# A minibinder against a MarR family regulator

The target is a DNA-binding MarR family transcriptional regulator from Actinomycetes.

Target sequence: MTTRGHRTQADPEPAPELWSELADLVLRIAREIQFRGYTDPDAVTLSTSEGMVMRHLQRGDGTTPTLLAEETGLQRTNLSVVLRGLERKGLVERTVSPRDRRYVTVSATERGHRNYELVRQEWARAVSEAAGGDAQDLQAATSLLRTIESGLVETRPATSGRSGARAE

Starting binder, 73 residues: SELQELYLEQQDLTSQRQAALFEEFGIDVDEWDHDHDHHDEHHSAEEIAEFEALADAIWAEWEAFLAAYFALQ

All structures and changes in binding described here come from computation, and none has been measured.

## The target's Arg76–Arg88 stretch

The first variant combines Q11K, V29Y and E52D. The binder's Gln11 has no steady partner, Val29 rests against the target's Arg76 and Thr77, and Glu52 forms salt bridges with its Arg84 and Arg88. Following these substitutions, the binder is predicted to bind far more weakly. No reliable complex emerges. Tyrosine may crowd the valine's site, or aspartate may fall short of the arginines.

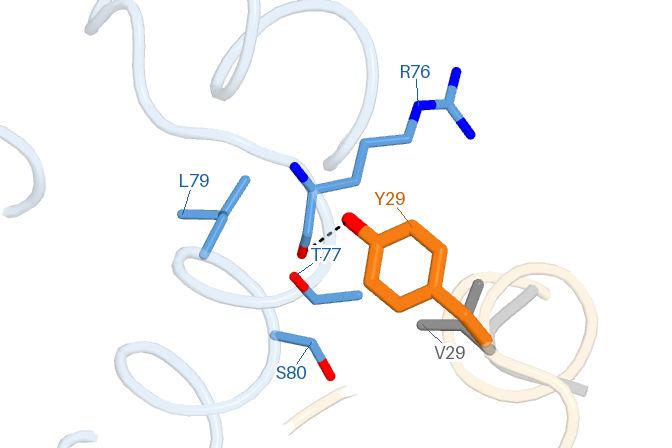
V29Y near the target's Arg76 and Thr77, with the old side chain gray, the new one orange and target residues blue. The close-ups each come from a single predicted structure, whose polar contacts are dashed; the discussion ignores those that don't recur across predictions.

E52K and E63A alter that same glutamate and the binder's Glu63, which hydrogen-bonds to the target's Ser47 near the like-charged Glu50. The result is a much looser binder than the running best in the model, with no dependable placement. Lysine facing arginines suggests repulsion, although the lost serine bond may also count.

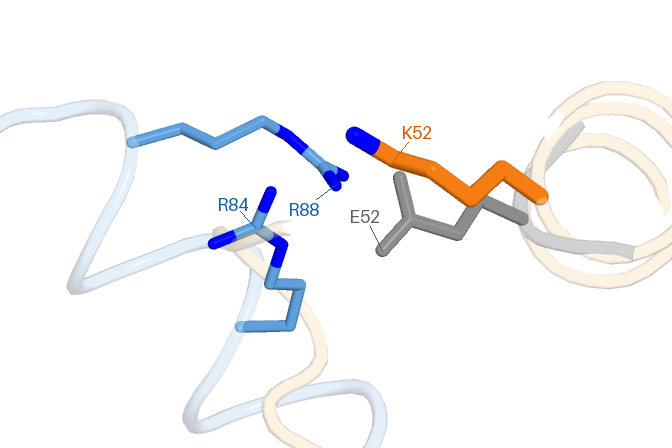
E52K beside the target's Arg84 and Arg88.

S15F comes paired with H36N. The binder's Ser15 touches the target's Gln75 and hydrogen-bonds to Asn78, while His36, in a loop, hydrogen-bonds with the target's Arg94. If the binder undergoes both substitutions, its complex is expected to form far less readily. The geometry is too uncertain to implicate either one.

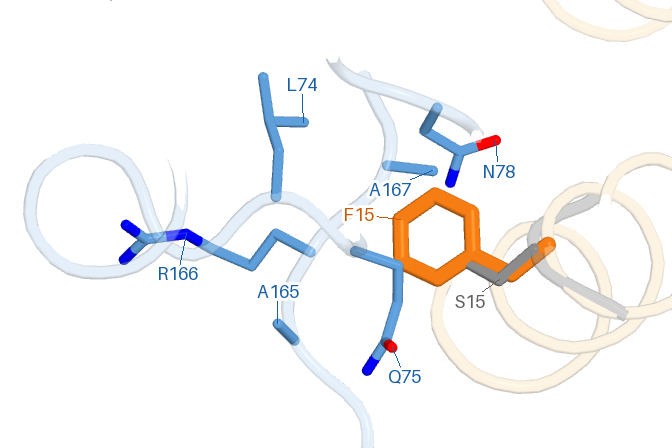
S15F near the target's Leu74, Gln75 and Asn78.

F22M and E52V replace the binder's ring against the target's Thr77 and, again, the glutamate facing Arg84 and Arg88. For this variant, predicted binding strength shrinks sharply, and no trustworthy arrangement is found. Valine cannot form salt bridges. The results so far suggest a need for a long acidic side chain at 52, but every substitution there has a companion.

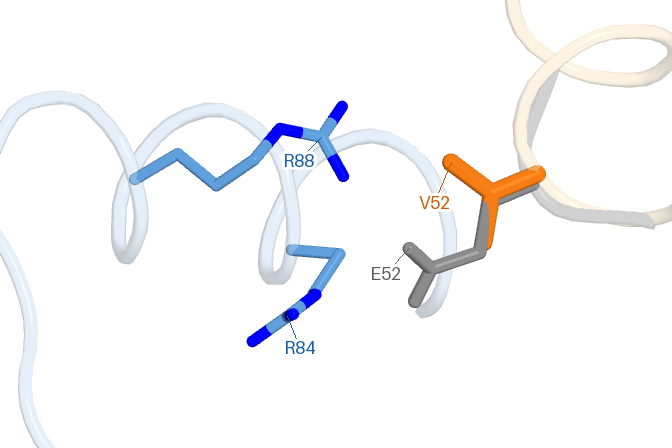
E52V beside the target's Arg84 and Arg88.

## Binder helices 1 and 3

S15F is now made alone, removing the serine that meets the target's Gln75 and Asn78. Checked in silico, it looks like an upgrade and becomes the running best. Phe15 lies against the target's Asn78 and Val82, and the binder shifts: its Gln4 and Tyr7 reach the target's Phe35, and Tyr7 hydrogen-bonds to the backbone of target Thr48. Added nonpolar contact probably outweighs the lost serine bond. This also implicates H36N in the earlier pairing, alone or through its combination with S15F.

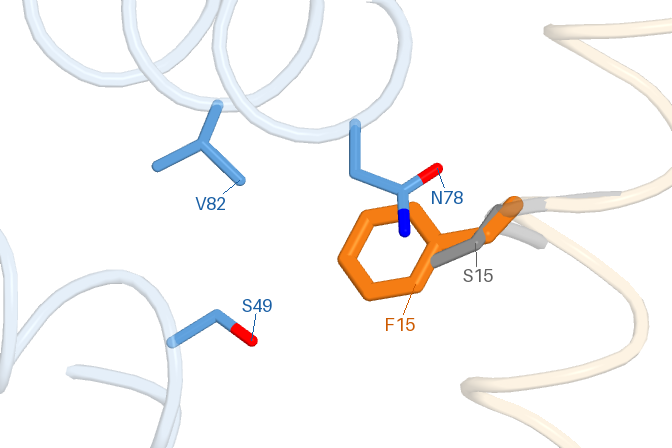
S15F among the target's Ser49, Asn78 and Val82.

D56S and Y69F both fall in helix 3, where Asp56 forms salt bridges with the target's Arg84 and Arg88, and Tyr69 touches its Phe35. The predicted annotation is affinity-reducing. Phe69 keeps the aromatic contact, but Ser56 offers only a hydrogen bond to Arg88, and the binder's Gln11 loses its bond to the target's Ser49. Serine's short reach and lack of charge may contribute, though the missing tyrosine hydroxyl cannot be excluded.

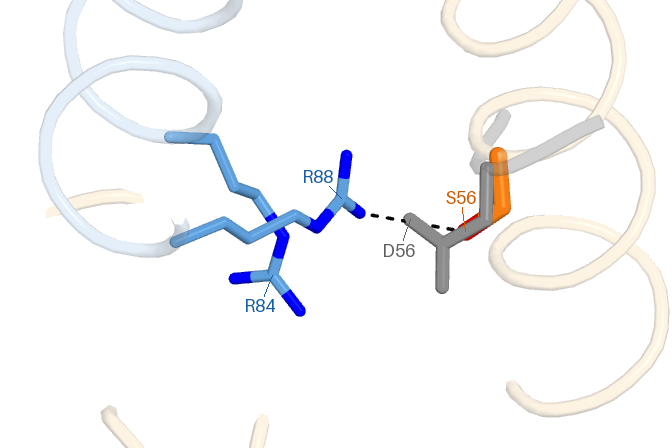
D56S beside the target's Arg84 and Arg88.

## The central binder surface and its flanks

The next variant carries D33M and L66Q. The binder's Asp33 pairs with the target's Arg76, hydrogen-bonds to Ser80 and touches Pro65, while Leu66 leans on the target's Ser47. Following these substitutions, modelled binding is much weaker. Met33 nestles among the target's Pro65, Arg76, Leu79 and Ser80, but without the salt bridge or the serine bond. Gln66 finds no steady partner, and the binder's Tyr7 lets go of target Thr48. The new packing apparently cannot repay these combined losses.

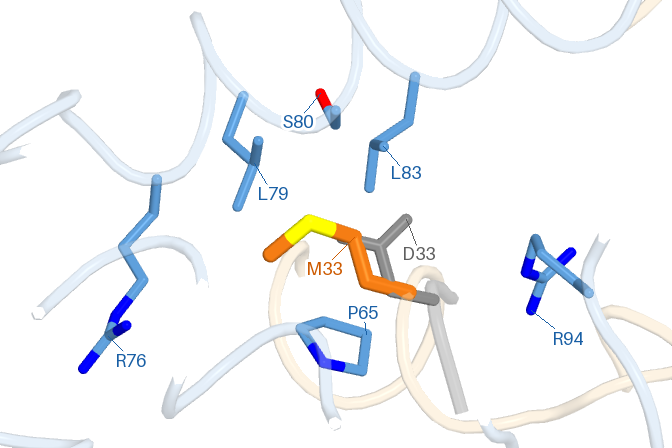
D33M among the target's Pro65, Arg76, Leu79 and Ser80.

E63R reverses the charge of a binder glutamate that now pairs with the target's Lys89, still close to Glu50. The result is predicted to be a far looser binder than the running best. It adopts a different orientation, with Arg63 near the target's like-charged Arg76. Attraction to Lys89 seems to matter more than repulsion from Glu50.

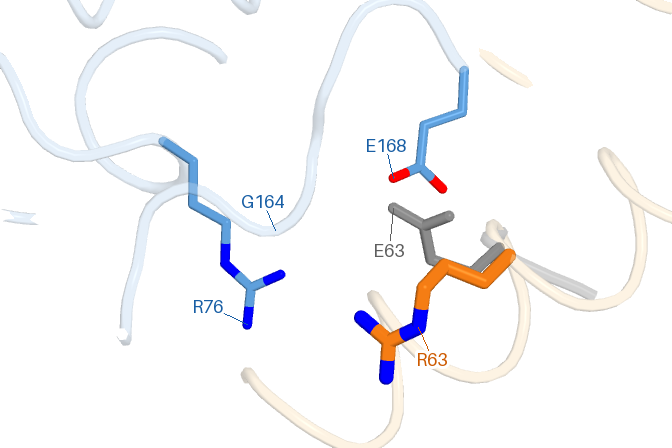
E63R with the target's Arg76.

F15L, D30S and D33N shrink the binder's ring against the target's Asn78 and Val82 and neutralize both aspartates paired with its Arg76. With these substitutions, the complex is expected to form much less readily. The model cannot place the binder with confidence. Leaving Arg76 without acidic partners is a plausible cause, but the smaller leucine may share the blame.

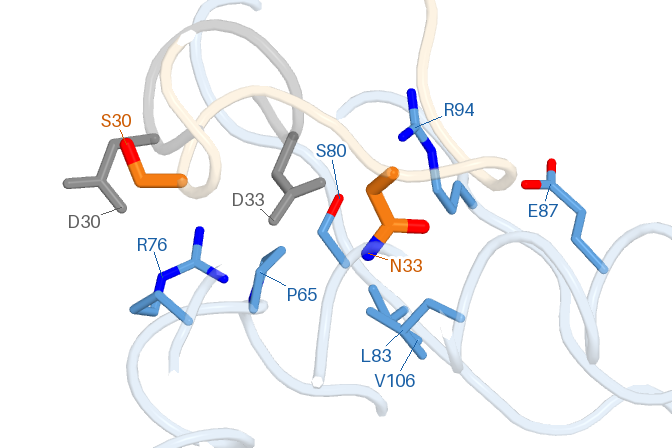
D33N and D30S near the target's Arg76, Ser80 and Arg94.

F22R and Q73R put arginines in place of the binder's Phe22, against the target's Thr77, and its terminal Gln73, against target Gly37. For this variant, computed binding strength drops steeply. Arg22 hydrogen-bonds to the Thr77 backbone, Arg73 only grazes the target's Phe35, and the binder's Val29 loses touch with target Arg76. Extra positive charge probably suits this arginine-rich surface poorly, and the ring's packing is gone too.

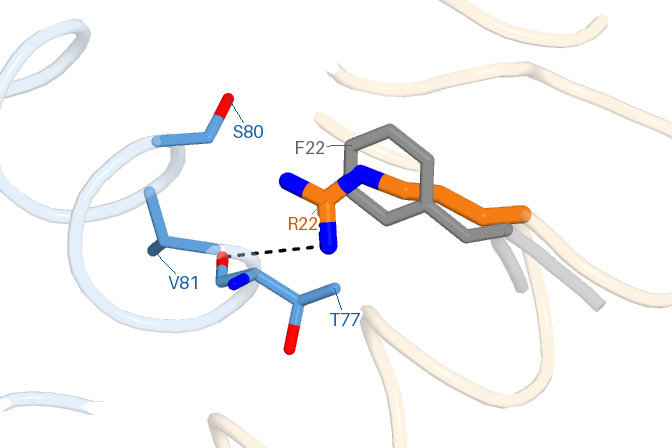
F22R near the target's Thr77, Ser80 and Val81.

## The target's Leu74–Val82 segment

A19S and A55I enlarge two binder alanines: Ala19 just brushes the target's Thr77, and Ala55 has no steady contact. In silico the pair looks like an upgrade, and it becomes the running best. Ser19 hydrogen-bonds to the target's Gln75, Thr77 and Asn78, while Ile55 meets its Val81. The binder's Phe15 also reaches target Leu74, and Phe22 reaches Val81. A hydroxyl among polar groups and a hydrocarbon beside valine are both sensible matches, so either or both may be responsible.

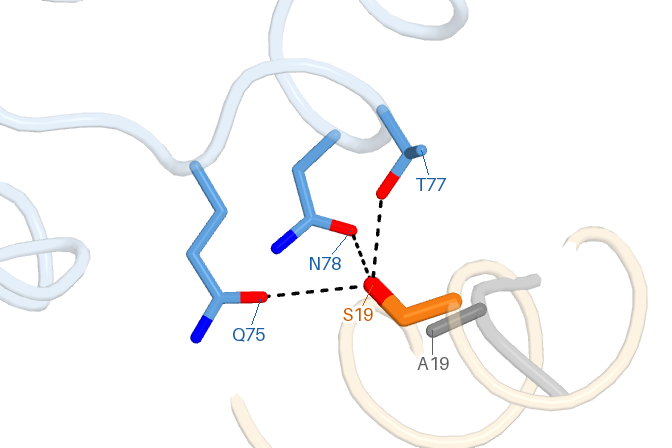
A19S among the target's Gln75, Thr77 and Asn78.

Q11R, F15D and D33E come together. The binder's Gln11 hydrogen-bonds to the target's Thr48 and Ser49, Phe15 covers its Leu74, Asn78 and Val82, and Asp33 bridges its Arg76 and Arg94. The predicted annotation is strongly affinity-reducing, with no convincing complex. Aspartate at 15 would put charge against nonpolar residues, and glutamate at 33 might overshoot its partners, but these effects cannot be separated from that of Q11R.

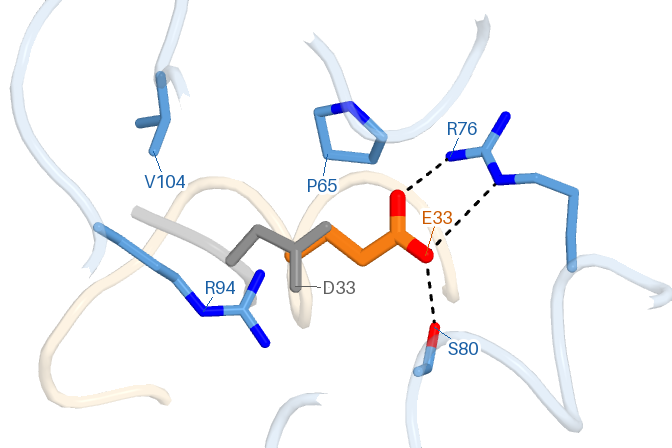
D33E near the target's Arg76, Ser80 and Arg94.

F15T and Q18Y replace that same binder phenylalanine and Gln18, which touches the target's Val81. Following these substitutions, the binder is predicted to bind more weakly. Thr15 hydrogen-bonds to the target's Gln75, and Tyr18 spreads over its Thr77, Asn78 and Val81. The binder shifts, and its Gln4 and Tyr7 leave the target's Phe35. This largely reverses what S15F brought, suggesting that the ring at 15 sets the register of helix 1.

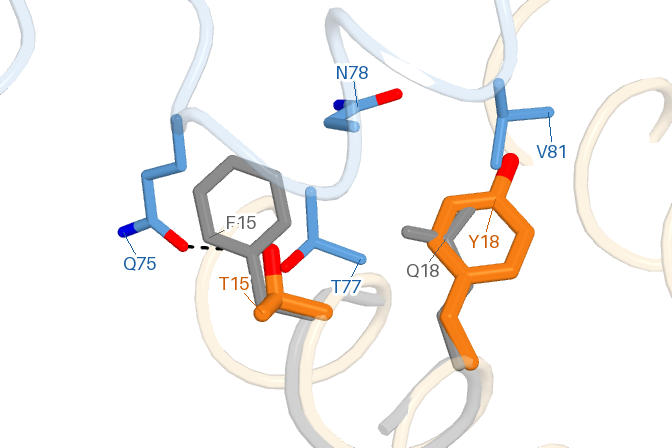
F15T and Q18Y near the target's Gln75, Thr77, Asn78 and Val81.

F25Y adds a hydroxyl to a binder ring with no lasting target contact. The modelled result is about as tight a binder as the running best, which stays in place. Tyr25 also makes no steady contact, which probably explains the indifference.

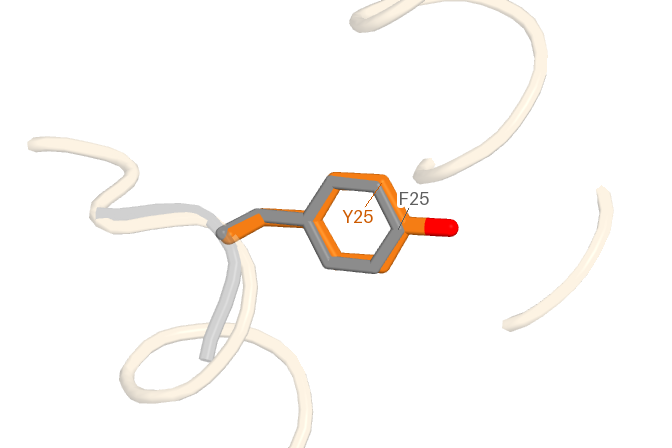
F25Y, with no target residue close enough to draw.

Q16T and S19M change the binder's Gln16, which has no regular partner, and Ser19, bonded to the target's Gln75, Thr77 and Asn78. If the binder undergoes both, its complex is expected to form far less readily. No reliable placement results. Methionine lacks the hydroxyl and is probably too large for a site that accepts alanine and serine, though threonine could also unsettle the helix.

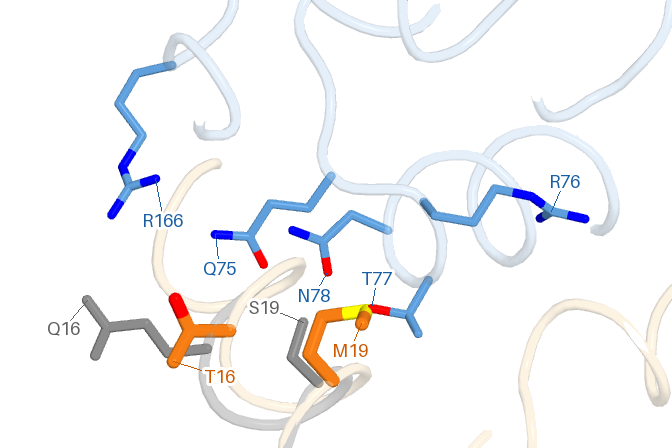
S19M and Q16T near the target's Gln75, Thr77 and Asn78.

## Around the target's Phe35, Ser47 and Val81

Q18Y and F25Y return alongside L66I. The binder's Gln18 touches the target's Val81, Phe25 has no steady partner, and Leu66 meets the target's Ser47. For this variant, predicted binding strength grows, making it the running best. The new side chains keep the same partners. Elsewhere, the binder's Tyr7 gains a hydrogen bond to target Thr48, Trp32 a backbone bond to target Arg84, and Trp62 a contact with Ser47. F25Y alone made little difference, so Q18Y, L66I or the combination probably improves the fit, but the local contacts do not show how.

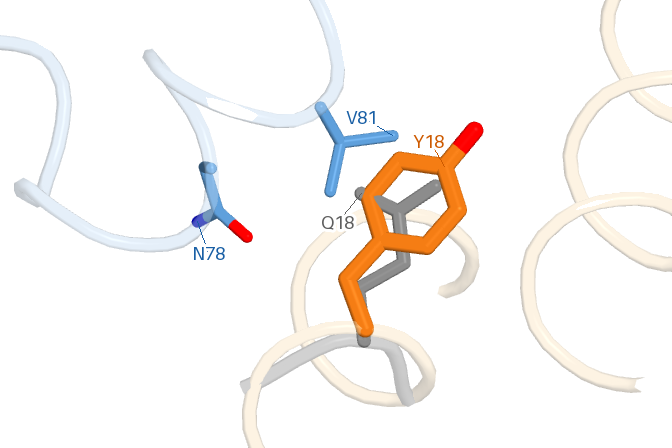
Q18Y near the target's Asn78 and Val81.

Y7E replaces a binder tyrosine that lies against the target's Phe35 and Thr48 and hydrogen-bonds to the threonine's side chain and backbone. Checked in silico, it looks like a downgrade. Glu7 still touches Phe35 but loses Thr48 entirely. Tyrosine seems suited to this spot because it offers both a flat ring and a hydroxyl at the end of it.

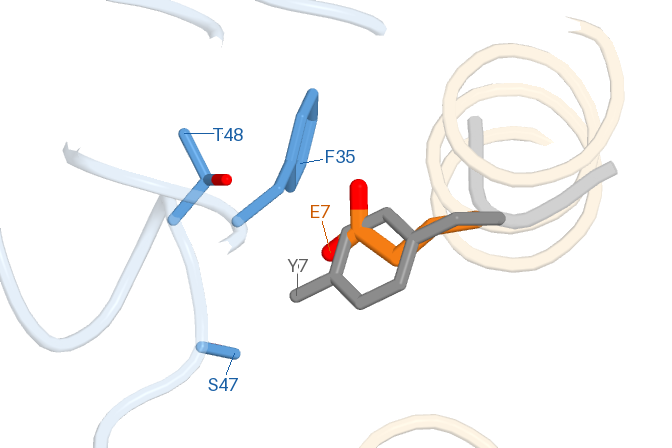
Y7E near the target's Phe35, Ser47 and Thr48.

Q4E and D56Q add one negative charge and remove another. The binder's Gln4 touches the target's Arg31 and Phe35, and Asp56 pairs with its Arg88. The predicted annotation is roughly affinity-neutral, and the running best is unchanged. Glu4 gains a salt bridge to Arg31 but sits near the target's Glu32, while Gln56 holds Arg88 by a hydrogen bond. The effects may cancel, or each may be small.

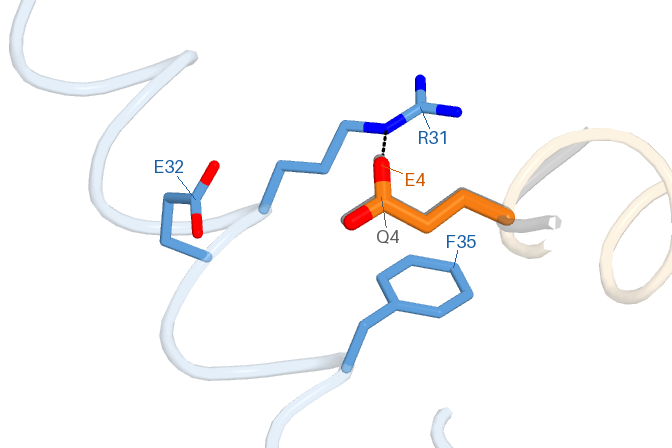
Q4E near the target's Arg31, Glu32 and Phe35.

## What the target favors

The best design carries S15F, Q18Y, A19S, F25Y, A55I and L66I. It is predicted to bind far better than the starting binder, with a confidently modelled interface.

Final sequence: SELQELYLEQQDLTFQRYSALFEEYGIDVDEWDHDHDHHDEHHSAEEIAEFEALIDAIWAEWEAFIAAYFALQ

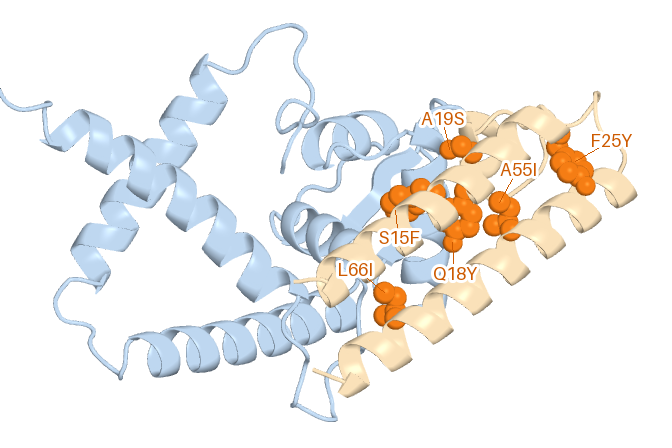
The whole final complex, with the target pale blue, the binder pale orange and side chains that differ from the start as orange spheres.

The predictions favor a phenylalanine at binder position 15, against the target's Leu74, Asn78 and Val82, and a tyrosine at 7, spanning its Phe35 and Thr48. Both preferences rest on single substitutions. Grouped substitutions suggest a small hydrogen-bonding residue at 19 and aromatic or branched nonpolar side chains at 18, 22 and 55, around the target's Val81, and at 66, against its Ser47.

They also favor keeping the binder's acids opposite the target's basic residues: Asp30 and Asp33 at Arg76, Glu52 at Arg84, and Glu63 at Lys89. Only position 63 is tested alone, and the charge at 56 appears more negotiable. The changes to avoid are positive charge facing these basic residues, small or charged replacements for Phe15, bulk at 19 and, probably, asparagine in place of the binder's His36.